Biochemist: The target is an HTH LytTR-type domain-containing protein from Leyella stercorea: MNITLYNRDELFVVHLEFVAYFKAEDHFSRVFYINGTDVLLPFGLADICEYVYKCDDTSVAFMRVGRSLFLNLHNVSHVNLLKEKLTFVDYYGKSVSLTVSKRLLRNVVAHLKGEDAECE

The starting antibody Fv is: VH: EVQLVQSGAEVKKPGASVKVSCKASGYSFTSRTMHWVRQAPGQGLEWIGYILIAFRLTTYRRKFQGRVTMTADTSTSTVYMELSSLRSEDTAVYYCARGAGDGGKFDYWGQGTLVTVSS VL: DVQVTQSPSSLSASVGDRVTITCRSSQSIYSDTYYYSLSWYLHKPGKAPQLLIYEEDTRASGVPDRFSGSGSGTDFTLTISSLQPEDFATYYCQQYQIFQWTFGQGTKVEIK

Computed backbone of the complex, before any changes:
Amino acid sequence: MNITLYNRDELFVVHLEFVAYFKAEDHFSRVFYINGTDVLLPFGLADICEYVYKCDDTSVAFMRVGRSLFLNLHNVSHVNLLKEKLTFVDYYGKSVSLTVSKRLLRNVVAHLKGEDAECE
Amino acid sequence: EVQLVQSGAEVKKPGASVKVSCKASGYSFTSRTMHWVRQAPGQGLEWIGYILIAFRLTTYRRKFQGRVTMTADTSTSTVYMELSSLRSEDTAVYYCARGAGDGGKFDYWGQGTLVTVSS
Amino acid sequence: DVQVTQSPSSLSASVGDRVTITCRSSQSIYSDTYYYSLSWYLHKPGKAPQLLIYEEDTRASGVPDRFSGSGSGTDFTLTISSLQPEDFATYYCQQYQIFQWTFGQGTKVEIK
């Protein structure tokens, strides 16, 4: 699934299946891809989340975690609670890691185990 | 520098419709959401709904669903709110308010538009 | 739907007084795990609302440091440490949860 974002000066195409996570950056968002690239999006994280939730019903599993993170859970390969680390992997073996507090990671673990996470 | 300028006061009869405009300047119009909030006389603030302009997506509070329509014109940087089937309890000052994008706050507000519904 | 209740609905105070206004959400919400925030606004008749506090305790730009916010979960507080003449107004809390922006009913702060 692709999302298209535009303003007067720029058009962004975000390929959600390749996204590891979005991160809040002031009043904007930065998308981090598994291949190690990142792009500043001139849209707030809440607006990105609301758009993805409104439009995404089947193919990707994004979860907002805290105020600053929006994670693509489909791409998560490893959660390390002790080291406070979340790892995303693609089909080619590329990976990216993110430091997340243990408290927030417990919500990710609960969701991945199939326990009910508040998604609405 | 950021300014939200609304259309003037309106007087309507019950059953009519009203369309209020909000012209934005001083920022990238499509980069933020626009919300509508009203205050009836002697009452508190009430959220009506919003438009996510870049995506042409709207969400309305359930009690207004079916009576409210929000649209945007990017060529004039203007958001519109239309409220139909007006009742006397719709008498209020209507505000547009810009969403900050990062946590559900409204950082800039229009001056307000008084809509009076009277028989 | 989330309900947000302010207390008191009104109060009378003198210049220099410490004022405390509370806001309670009908749902228990964890501050570090779900999409929510709580903001405070000042509203005077004939003027647009003004953002005072966002994300429970962060002052908006240009807001004097006599205003402070606190709280988490279901209970939140706005404190004015030393009330000034320009602070007589109605105060609203506003909770955000995804697709829901809910205002409290307001607290009118009047001169004694």

Where do they meet?

Structural biologist: Mainly along the target helix spanning L45 to K54, with further contacts at the strand carrying L5 and Y6 and around R64 and R67. Target residues have no prefix, while H: and L: mark the heavy and light chains, each numbered sequentially. All structures and outcomes here are computed, with no experimental check.

Biochemist: What does H:L52->T do?

Structural biologist: This CDR-H2 leucine rests against D47 and Y51. The substitution is predicted to be severely damaging. No reliable binding arrangement emerges, perhaps because threonine is too short and polar to cover the helix.

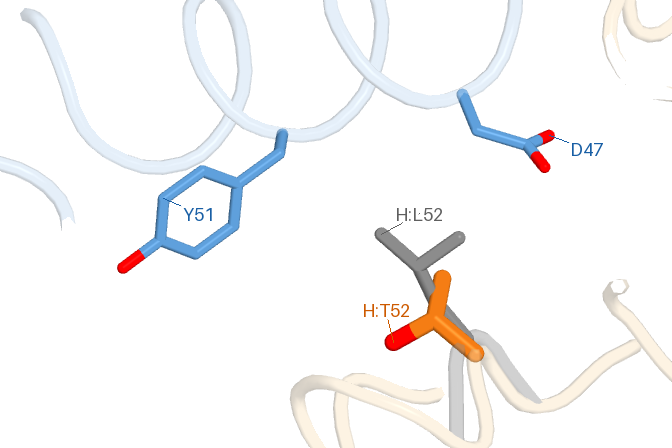
H:L52->T overlaid on the earlier pose beside D47 and Y51, with the old side chain gray, the new one orange and target residues blue. These views use one predicted model apiece and draw its polar contacts as dashes; the text goes by what most predictions agree on, which may be fewer bonds.

Biochemist: And H:L57->D/H:G101->F?

Structural biologist: H:L57 touches Y51 and K54, while H:G101 in CDR-H3 forms backbone hydrogen bonds with L45 and A46. Predicted affinity is much higher, and this becomes the working design. Those contacts persist, aspartate adds a salt bridge to K54, and phenylalanine meets H27. The pose shifts, bonding H:S31 to G44 but costing two light-chain links to R67. Charge pairing and added packing could both contribute.

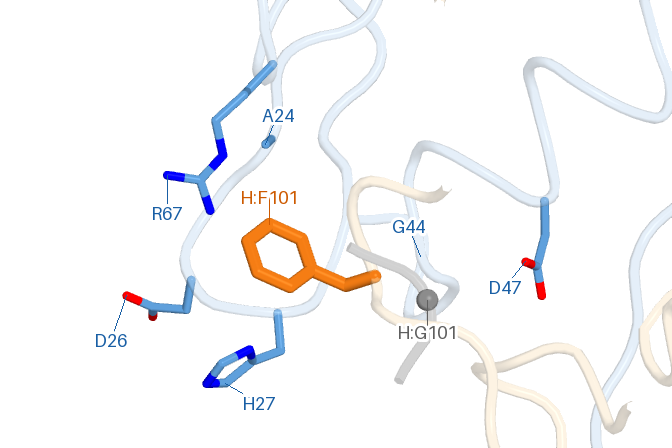
H:G101->F with nearby target residues, including H27, G44 and D47.

Biochemist: What about H:F55->V?

Structural biologist: The ring lies between strand and helix, against I3, L5, D47, I48 and Y51. With valine, the design is predicted to bind far worse. Its placement becomes uncertain, probably because valine cannot span this largely hydrophobic patch.

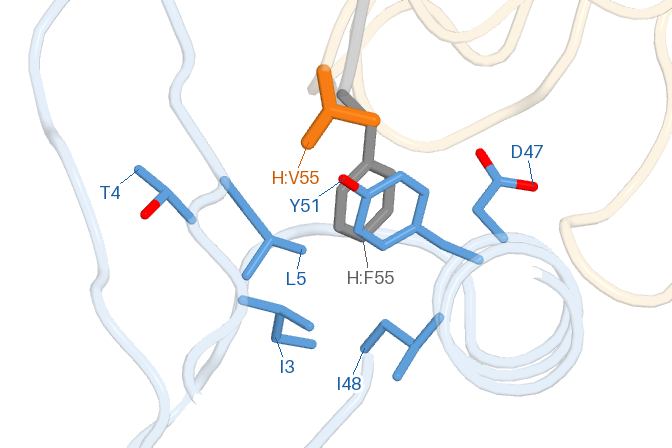
H:F55->V overlaid on the earlier pose near I3, L5, I48 and Y51.

Biochemist: How does H:F101->H/H:G103->L fare?

Structural biologist: H:F101 contacts H27 and bonds to L45 and A46, while H:G103 only grazes A46. The modelled interface deteriorates sharply, leaving no dependable pose. A more polar ring, crowding by leucine, or both could be responsible.

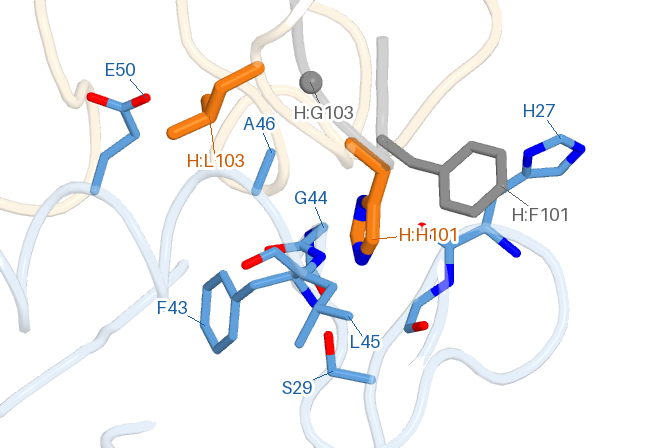
H:F101->H/H:G103->L overlaid on the earlier pose near H27, F28, L45 and A46.

Biochemist: What happens with H:K105->E/L:D32->T?

Structural biologist: H:K105 has no consistent partner, and L:D32 brushes M63, R64 and H111. The pair is expected to enhance affinity and joins the working design. Glutamate forms a salt bridge with R67, whereas threonine makes no lasting contact. Elsewhere, H:T33 bonds to D47 and L:Y54 meets R67, though some contacts with F28 disappear. The charge reversal is a plausible cause, but neither substitution appears alone.

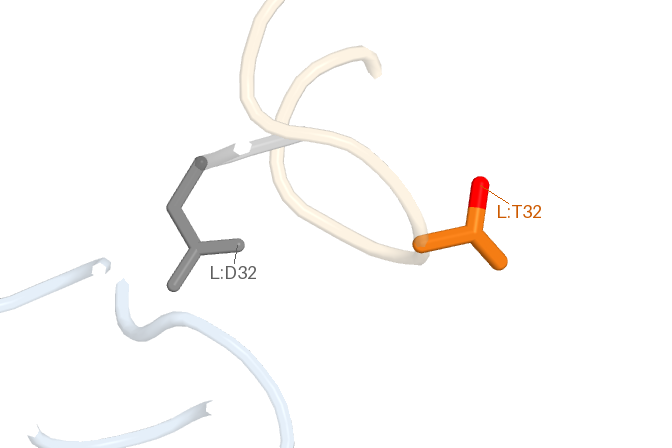
L:D32->T, with the old binder overlaid on the new pose and no target residue close enough to draw.

Biochemist: And H:L52->V/L:Y35->E?

Structural biologist: H:L52 covers D47, E50 and Y51. L:Y35 lies along R64, G66 and R67, hydrogen bonding to R67. Predicted affinity is far lower, with no convincing complex. Lost packing at either position might explain it.

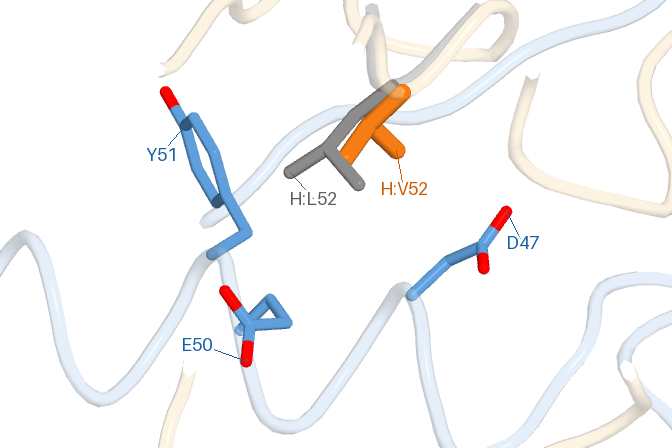
H:L52->V overlaid on the earlier pose beside D47, E50 and Y51.

Biochemist: What about H:D57->N?

Structural biologist: The aspartate touches Y51 and forms a salt bridge with K54. This design is predicted to bind worse. Asparagine keeps the packing and hydrogen bonds to K54, suggesting that the negative charge itself matters.

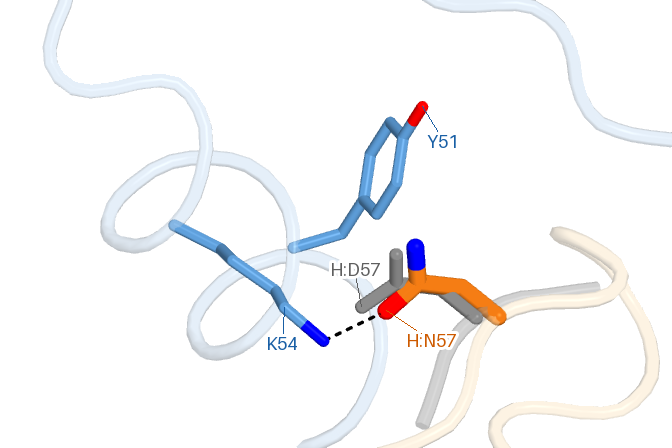
H:D57->N beside Y51 and K54.

Biochemist: And H:G103->W?

Structural biologist: The glycine now lightly contacts A46, R64 and R67. Tryptophan is expected to reduce affinity greatly. No trustworthy pose results, possibly because the large ring has no room.

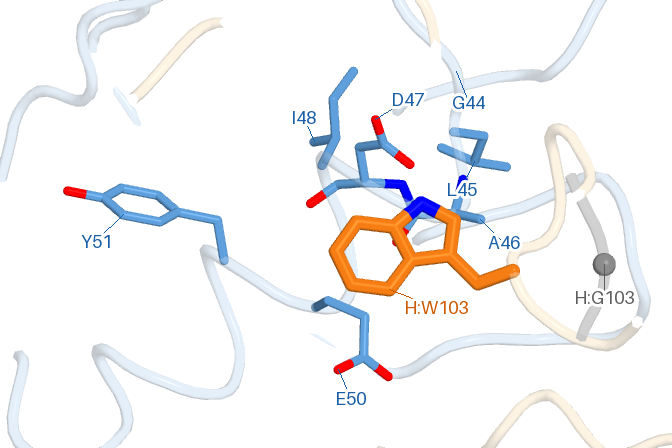
H:G103->W overlaid on the earlier pose near A46, D47 and E50.

Biochemist: What does H:L52->I/H:D102->M do?

Structural biologist: H:L52 sits on D47, E50 and Y51. H:D102 touches A24, makes a backbone hydrogen bond to R64 and pairs with the charge of R67. The combination is predicted to be very damaging, and the binding geometry is unresolved. Methionine cannot keep the salt bridge, and isoleucine's branching may fit poorly, but their effects cannot be separated.

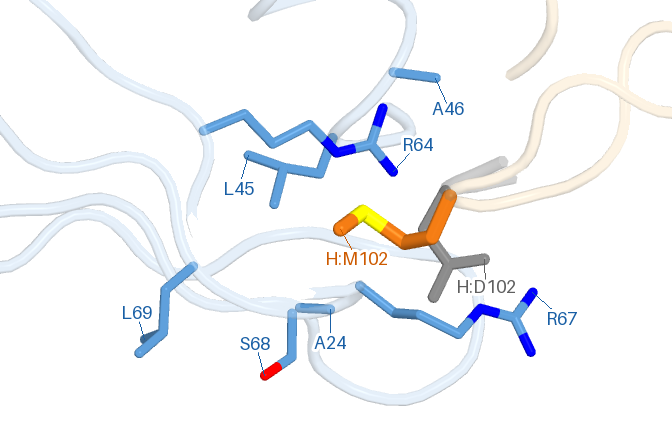
H:D102->M among target residues including A24, R64 and R67.

Biochemist: How about H:G103->P?

Structural biologist: This is again the glycine skimming A46, R64 and R67. Predicted affinity drops steeply, without a credible pose. Taken with tryptophan and the leucine-containing pair, this suggests that the loop needs glycine's small size or backbone freedom.

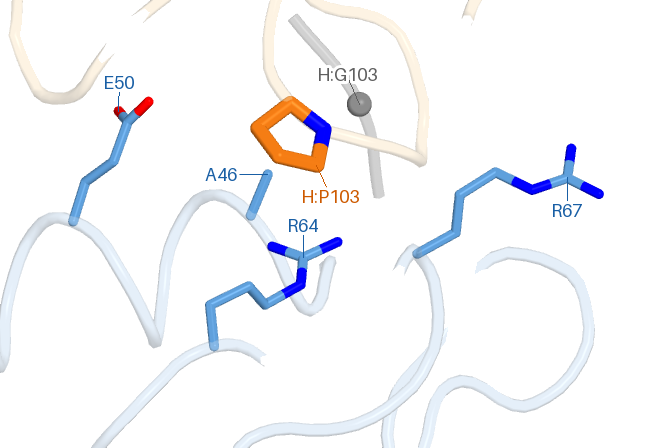
H:G103->P near A46, E50, R64 and R67.

Biochemist: And H:T30->S/H:R56->Y?

Structural biologist: H:T30 rests on N7, and H:R56 on Y6. The pair is predicted to be tolerated without clear gain, so the working design stays. Serine retains N7 while tyrosine scarcely reaches Y6, so these side chains may contribute little.

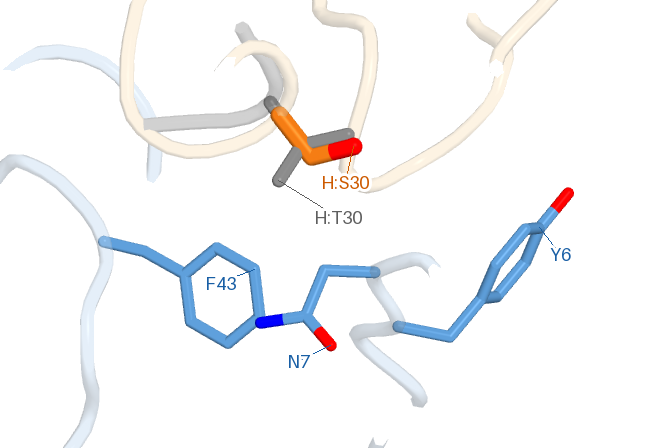
H:T30->S beside Y6, N7 and F43.

Biochemist: What happens with H:F55->Y?

Structural biologist: The phenylalanine contacts I3, T4, L5, D47, I48 and Y51. The modelled interface deteriorates greatly. Tyrosine loses I3, T4 and I48, and hydrogen bonds from H:T33 to D47 and L:F99 to E50 also go. Its hydroxyl probably keeps the ring from settling into a snug, nonpolar space.

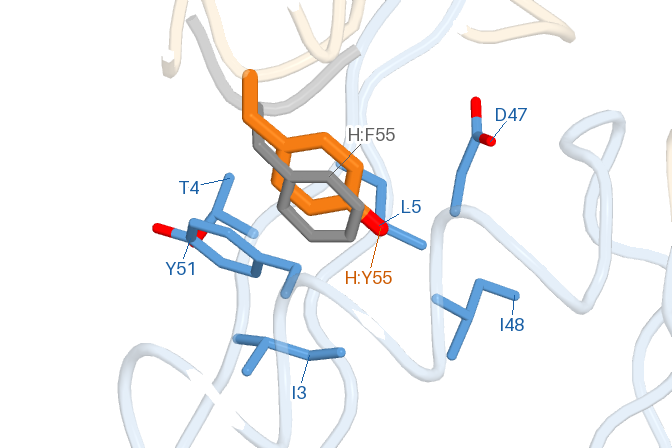
H:F55->Y with I3, T4, L5, D47, I48 and Y51.

Biochemist: And H:T33->S?

Structural biologist: This CDR-H1 threonine hydrogen bonds to D47 through both backbone and side chain. Serine is predicted to be advantageous and enters the working design. Both bonds remain, so the contacts do not explain the gain.

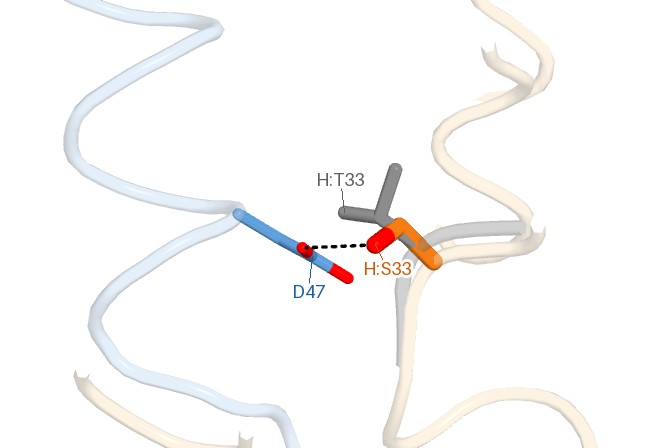
H:T33->S beside D47.

Biochemist: What about H:F55->N/L:Y35->R?

Structural biologist: H:F55 spans the patch from I3 and L5 across to I48 and Y51, while L:Y35 contacts R64, G66 and R67. Predicted affinity is lower. Asparagine retains only Y51, and arginine finds no stable partner, perhaps repelled by the target's arginines. Either loss could matter, and the contacts leave unclear why the penalty is milder than for valine or tyrosine at H:55.

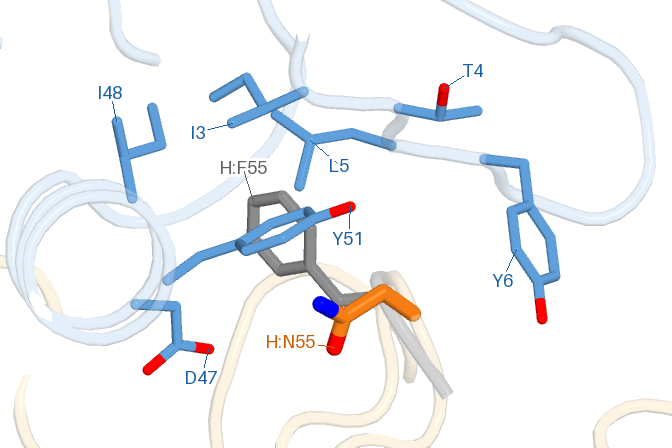
H:F55->N near I3, L5, I48 and Y51.

Biochemist: How does L:E55->Q/L:F99->Y fare?

Structural biologist: L:E55 forms a salt bridge with R67, and L:F99 lies against E50, Y53 and K54. Predicted affinity is about the same, and the pair is not kept. Glutamine hardly contacts R67, while tyrosine adds hydrogen bonds to the helix backbone. The effects may cancel, or both may be small.

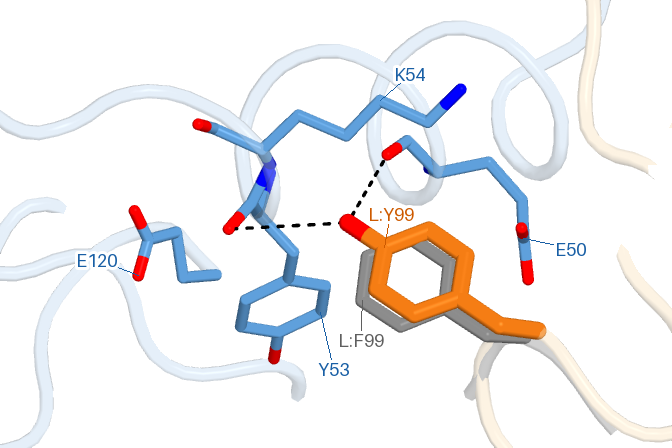
L:F99->Y with E50, Y53, K54 and E120.

Biochemist: And L:E55->T?

Structural biologist: That replaces the same glutamate paired with R67. It is predicted to be tolerated, with no clear change, so the working design stands. Threonine hydrogen bonds to R67, while L:Y35 loses its own bond there. This salt bridge seems dispensable, perhaps because H:D102 and H:E105 also engage R67.

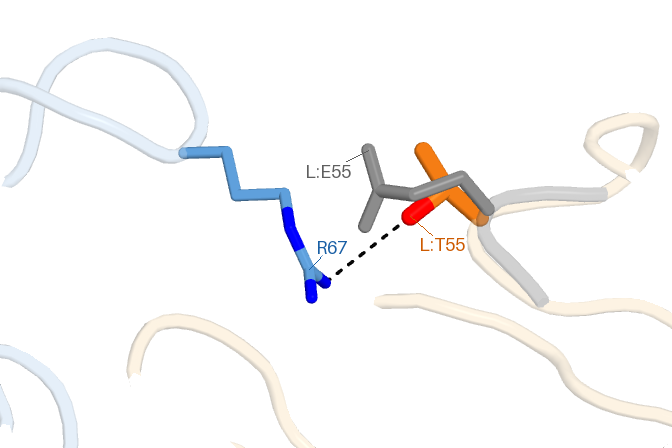
L:E55->T beside R67.

Biochemist: Which design comes out best overall?

Structural biologist: The one carrying H:T33->S/H:L57->D/H:G101->F/H:K105->E/L:D32->T. Its interface is confidently modelled, and it is predicted to bind far better than the start. Its sequence is: VH: EVQLVQSGAEVKKPGASVKVSCKASGYSFTSRSMHWVRQAPGQGLEWIGYILIAFRDTTYRRKFQGRVTMTADTSTSTVYMELSSLRSEDTAVYYCARGAFDGGEFDYWGQGTLVTVSS VL: DVQVTQSPSSLSASVGDRVTITCRSSQSIYSTTYYYSLSWYLHKPGKAPQLLIYEEDTRASGVPDRFSGSGSGTDFTLTISSLQPEDFATYYCQQYQIFQWTFGQGTKVEIK

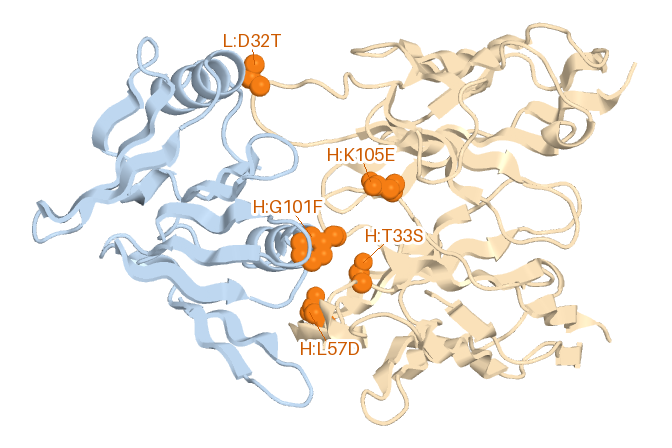
The final complex, with the target pale blue, the binder pale orange and side chains that differ from the start as orange spheres.

Biochemist: So what does this target want from a binder?

Structural biologist: The predictions favor closely fitted nonpolar side chains, with leucine at H:52 against the helix and phenylalanine at H:55 between helix and strand. They also favor aspartate at H:57 facing K54, serine at H:33 bonding to D47, and glycine at H:103.

Support is less direct for phenylalanine at H:101 near H27, acidic residues at H:102 and H:105 facing R67, and tyrosine at L:35, since each changes only alongside another substitution. H:30, H:56, L:55 and L:99 appear more forgiving.

The predictions argue against side chains that branch near the backbone at H:52, smaller or more polar ones at H:55, removing the charge at H:57, and bulk or proline at H:103.